Q: The target is a type II secretion system G family protein from Burkholderiales: MALLLSISVPKYFHSLDYSKEVILKENLRVVRKTIDQYYSDAGHYPDDLDELVAKKYLRALPVDPITDSTATWILIAPEDIKSGKLFDLHSGAQGATRDGIAFSQL

The starting nanobody, numbered sequentially along its chain, is: DVQLQASGGGSVQAGGSLRLSCVASQNILSFDGMGWYRQVPGSQRERVALIANDNTYYAGSVEGRFTISRDNAKNSIYLQMNNLKPEDSAVYYCRAQLRRYYWGQGTQVTVSS

A: All structures and binding outcomes here are computed predictions, not laboratory measurements.

Q: The first trial is R95P, in the binder's CDR3, where arginine hydrogen-bonds to the backbone of target A71. What happens?

A: The variant is predicted to bind much more weakly than the starting design, and it has no reliable pose. Proline cannot supply that hydrogen bond, and its ring may also distort the base of CDR3.

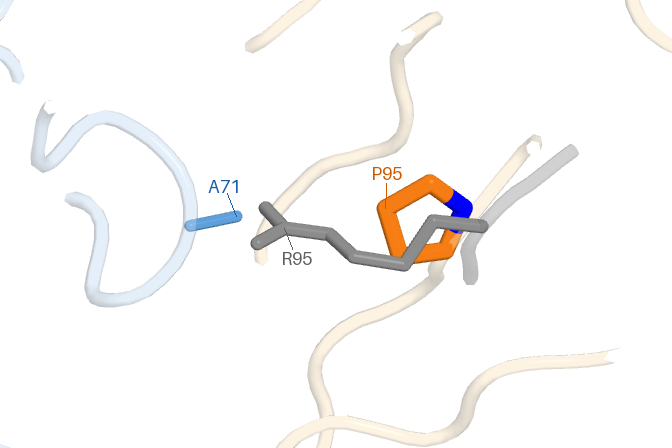
R95P near target A71, with the old side chain in gray, the new one in orange and target residues in blue. The close-ups each come from a single predicted structure, whose polar contacts are dashed; the text goes by what most predictions agree on, which may be fewer bonds.

Q: In CDR1, binder D32 hydrogen-bonds to target T70. How does D32P fare?

A: Much weaker binding is predicted, with no dependable placement on the target. A carboxylate is a good partner for a threonine hydroxyl, so removing it probably costs an anchor, while proline also restricts the loop's shape.

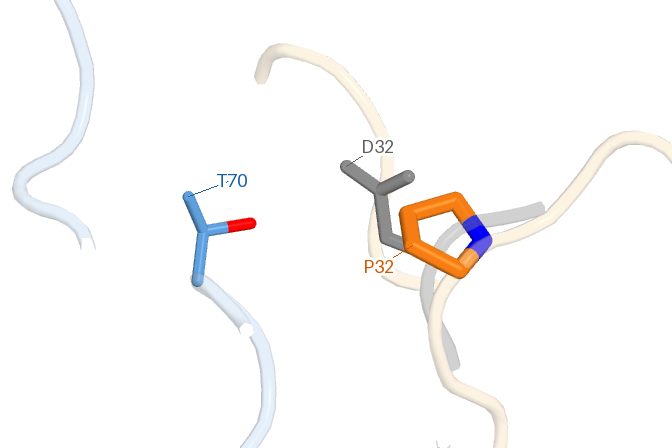
D32P shown with target T70.

Q: What about R95L, which puts leucine in place of the arginine bonded to target A71?

A: It is predicted to bind far more weakly, and its position on the target is uncertain. Leucine lacks proline's backbone constraints, which suggests that losing arginine is itself the problem.

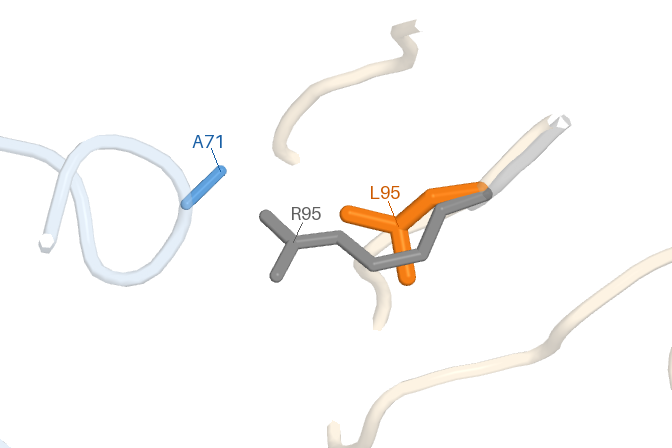
R95L beside target A71.

Q: Binder G33, in CDR1, only grazes target A71. What does G33P do?

A: Predicted binding becomes much weaker, and no convincing pose emerges. So faint a contact does not explain this. Glycine may leave needed room, or allow a backbone shape that positions the neighboring D32.

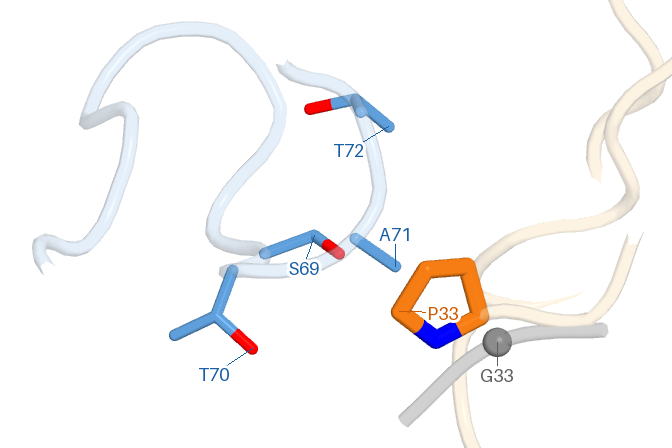
G33P with target S69, T70, A71 and T72.

Q: In CDR2, binder N53 hydrogen-bonds to the backbone of target T67 and D68. How does N53D compare?

A: Despite its similar shape, it is predicted to bind much more weakly and cannot be placed with confidence. Asparagine's amide can donate hydrogen bonds to backbone carbonyls, whereas aspartate normally only accepts them. Its negative charge may also be unwelcome near target D68.

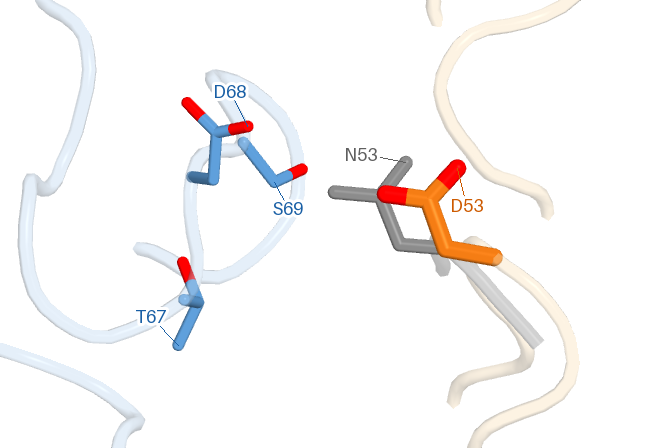
N53D alongside target T67, D68 and S69.

Q: R95T gives the binder a small polar residue where arginine reaches the backbone of target A71. What follows?

A: The prediction is for far weaker binding, without a trustworthy pose. Threonine can donate a hydrogen bond, but it is probably too short to stand in for arginine.

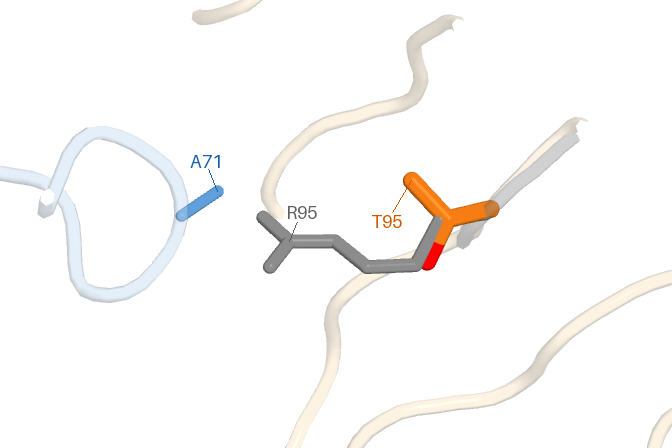
R95T and target A71.

Q: And R95M, which replaces that same partner of target A71 with a long, flexible side chain?

A: This too is predicted to bind much more weakly, with the pose unresolved. Methionine offers length without a donor group or charge. Together, the substitutions here suggest that the position needs both reach and arginine's polar tip.

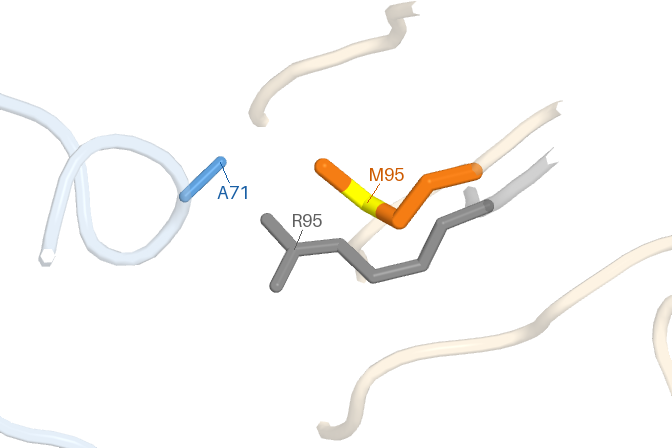
R95M next to target A71.

Q: Binder Y101, in CDR3, rests against target L49 and L61 and hydrogen-bonds to the backbone of T70, while its own backbone bonds to target D50. What comes of Y101H?

A: Binding is predicted to be far weaker, and no arrangement of the complex is credible. Histidine keeps a ring but is more polar, so it is probably a poor companion for the leucines.

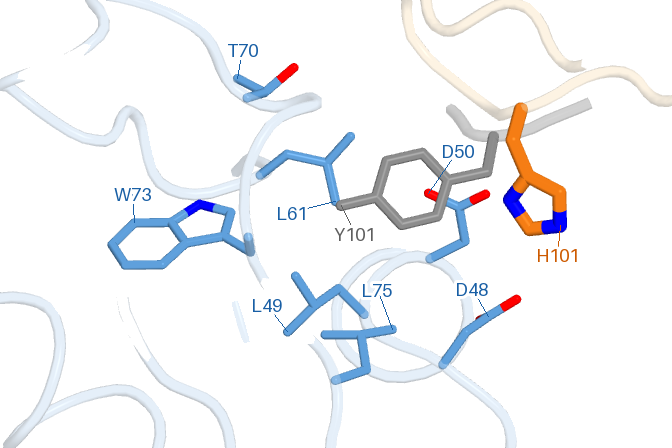
Y101H among target residues including L49, D50, L61 and T70.

Q: Y101I puts a branched hydrocarbon in place of the tyrosine that touches target L49, D50, L61 and T70. What is the result?

A: It is predicted to bind more tightly and becomes the running best. I101 keeps the backbone bond to target D50 and nestles against D50 and L61, giving up the L49 and T70 contacts. Elsewhere, the backbone of binder D32 gains a bond to target S69, and binder Q97 bonds to the backbone of target T70. In the binder's framework, Q44 lets go of target A77, and R47 loses its bond to target T72. A compact nonpolar side chain may suit this patch and let the binding loops settle closer.

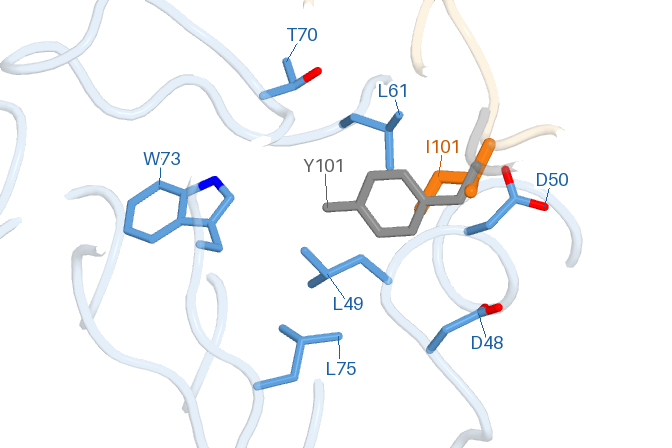
Y101I with nearby target residues, including L49, D50, L61 and T70.

Q: With I101 in place, what does L98Y do? Binder L98, in CDR3, just brushes target L61 and T70.

A: Tighter binding is predicted, so Y98 joins I101 in the running best. The tyrosine makes no persistent contact with the target, which leaves the gain unexplained by contacts. An effect on the shape of CDR3 is possible.

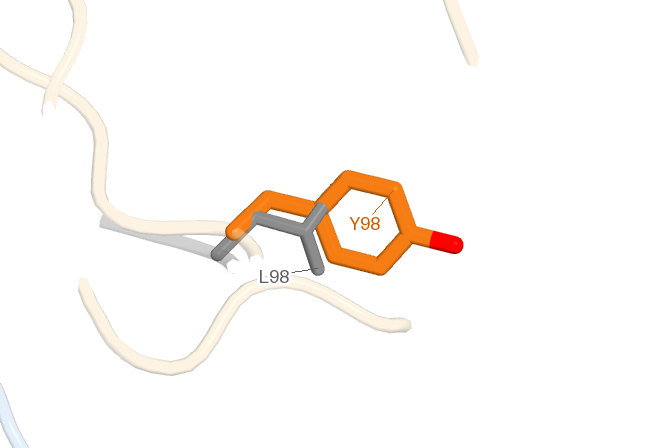
Close-up of L98Y, with no target residue near enough to draw.

Q: Binder Q97, also in CDR3, hydrogen-bonds to target T70, including its backbone, and lies against A71. What about Q97N?

A: The variant is predicted to bind much more tightly, and it is carried forward as the running best. N97 keeps the same contacts. In addition, binder D32 now bonds to the backbone of target T70, and the bond from binder R95 to target A71, seen in the starting design, shows up again. The same amide on a shorter side chain probably draws the target loop closer to these neighbors.

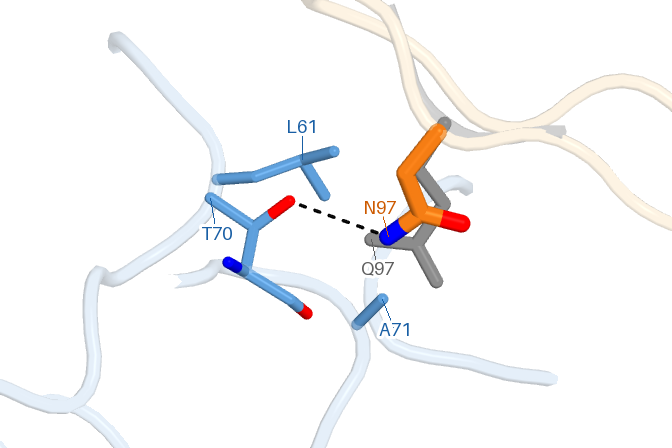
Q97N with target L61, T70 and A71.

Q: G33D adds an acidic side chain where the binder's glycine lightly touches target A71. How does it do?

A: It is predicted to bind far more weakly than the running best, with no well-defined pose. Proline and aspartate have little in common, so the likely lesson is that this spot needs glycine's small size or backbone freedom.

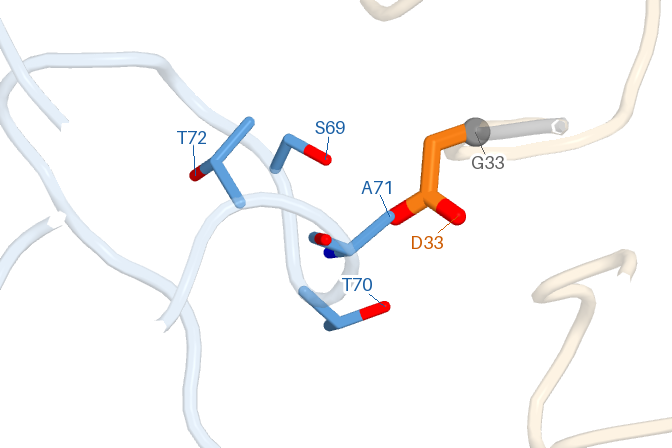
G33D near target S69, T70, A71 and T72.

Q: Binder N97 hydrogen-bonds to target T70 and sits against A71. What happens with N97I?

A: Predicted binding is weaker, and the substitution is not kept. The nanobody takes a different pose, with I97 against target D50, E51 and A54. Isoleucine cannot make the amide's hydrogen bonds to T70, which probably help hold the earlier orientation.

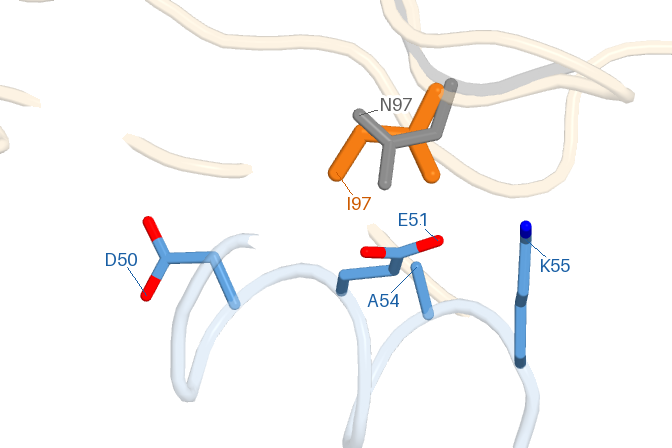
N97I with target D50, E51, A54 and K55.

Q: Binder Y98 has no lasting contact with the target. What does Y98M change?

A: It is predicted to bind about as tightly, and Y98 stays. Methionine only skims target L61 and T70, much as leucine does. An aromatic ring therefore seems unnecessary, and the contacts do not show why both tyrosine and methionine fare better than leucine.

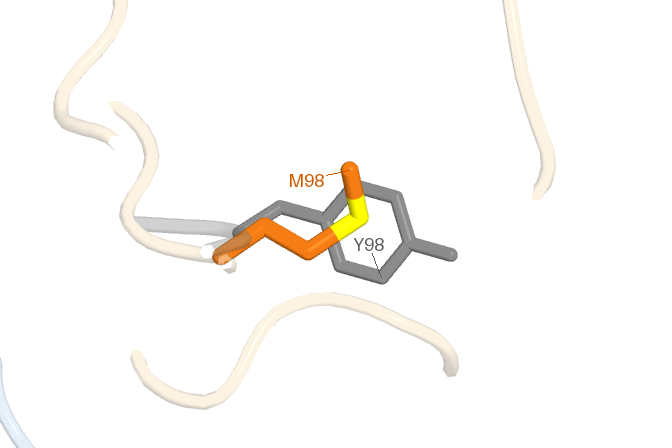
Close-up of Y98M, with no target residue in drawing range.

Q: Next in CDR3, binder R99 makes only glancing contact with target L61. What about R99Q?

A: Predicted binding is essentially unchanged, so the running best keeps R99. Glutamine touches L61 just as lightly, suggesting that the positive charge contributes little here.

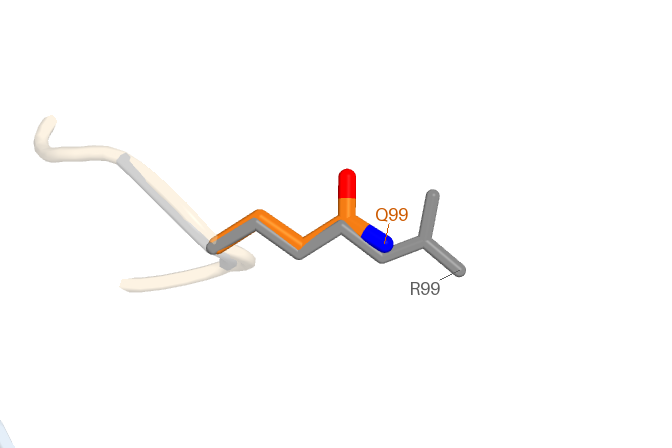
Close-up of R99Q, with no target residue close enough to show.

Q: In CDR2, binder Y57 leans on target T72. How does Y57K fare?

A: Much weaker binding is predicted. The lysine hydrogen-bonds to the backbone of target G92, but the packing on T72 is gone, and binder D32 loses its bond to the backbone of target T70. A broad ring probably steadies the target loop in a way that a flexible, charged chain cannot, even with a new hydrogen bond.

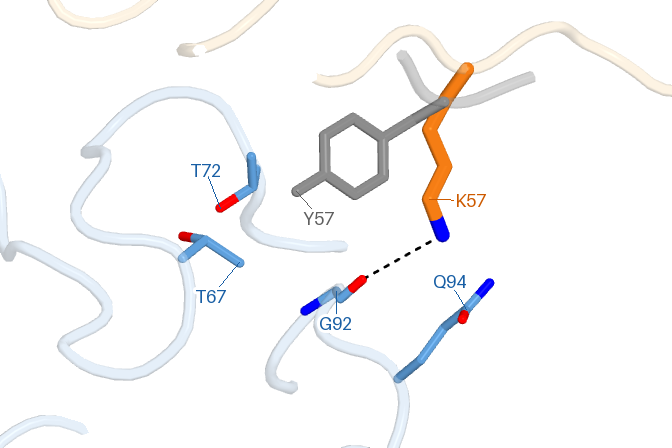
Y57K with target T67, T72, G92 and Q94.

Q: Binder D32 now touches target T70 and hydrogen-bonds to it, backbone included, while its own backbone bonds to target S69. What does D32I do?

A: It is predicted to bind far more weakly, and its placement is unreliable. Isoleucine keeps the backbone NH that proline lacks, yet both fare poorly, which points to the lost carboxylate as the likely cause.

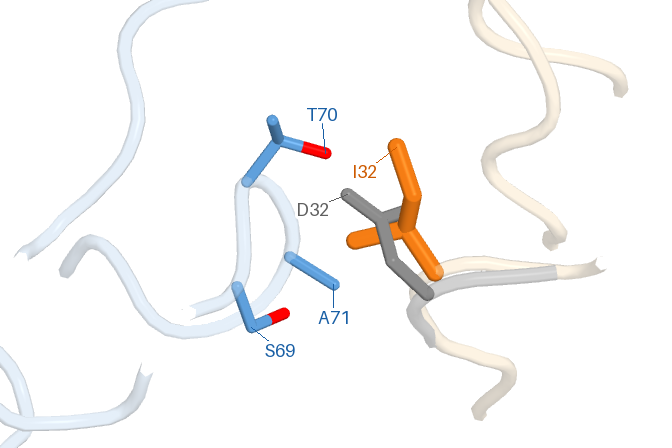
D32I beside target S69, T70 and A71.

Q: R99I puts a nonpolar residue where the binder's arginine grazes target L61. What is the outcome?

A: It is predicted to bind about the same, and R99 remains. Isoleucine also makes only marginal contact with L61. Charged, polar and nonpolar residues all seem acceptable, probably because this position lies at the edge of the interface.

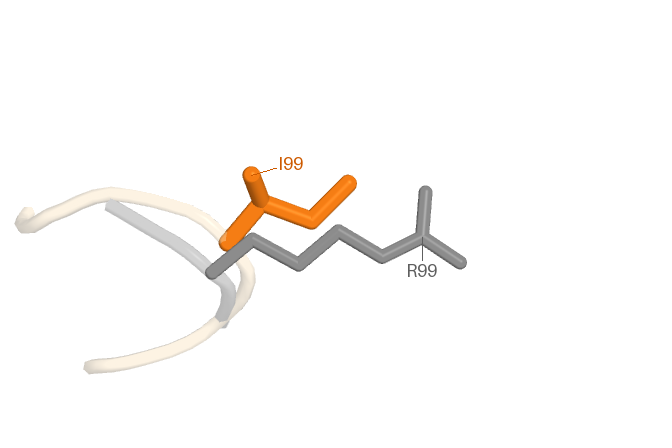
Close-up of R99I, with no target residue near enough to appear.

Q: Which design is best overall?

A: The one carrying Q97N+L98Y+Y101I. It is predicted to bind much more tightly than the starting design, and its modelled interface is confident. Its sequence is: DVQLQASGGGSVQAGGSLRLSCVASQNILSFDGMGWYRQVPGSQRERVALIANDNTYYAGSVEGRFTISRDNAKNSIYLQMNNLKPEDSAVYYCRANYRRIYWGQGTQVTVSS

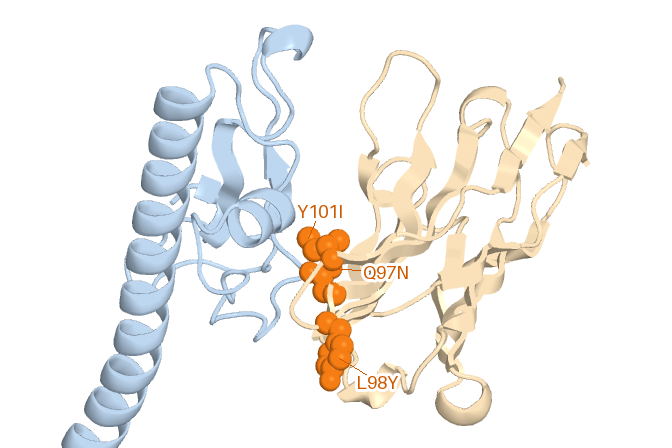
The final complex, with the target in pale blue, the binder in pale orange and the side chains that differ from the start as orange spheres.

Q: What does this target want from a binder?

A: The predictions favor precise hydrogen bonding to the target loop from T67 to T72, much of it to the backbone. On the binder, that means aspartate at 32 for S69 and T70, asparagine at 53 for T67 and D68, arginine at 95 for A71, and a short amide at 97 for T70. Glycine is favored at 33.

Packing surrounds this polar center. The predictions favor tyrosine at binder position 57, against target T72, and a compact nonpolar residue at 101, against target D50 and L61. Binder L50 rests on target A71 and T72, and binder R100 lies along the target helix at D50, V53 and A54, forming a salt bridge with D50, though no trial tests either residue. Binder position 98 does equally well with tyrosine or methionine, and 99 is tolerant.

The changes to avoid in the binder, by these predictions, are proline at 32, 33 or 95, nonpolar replacements at 32, 95 or 97, a short side chain at 95, an acid at 33 or 53, lysine at 57 and histidine at 101.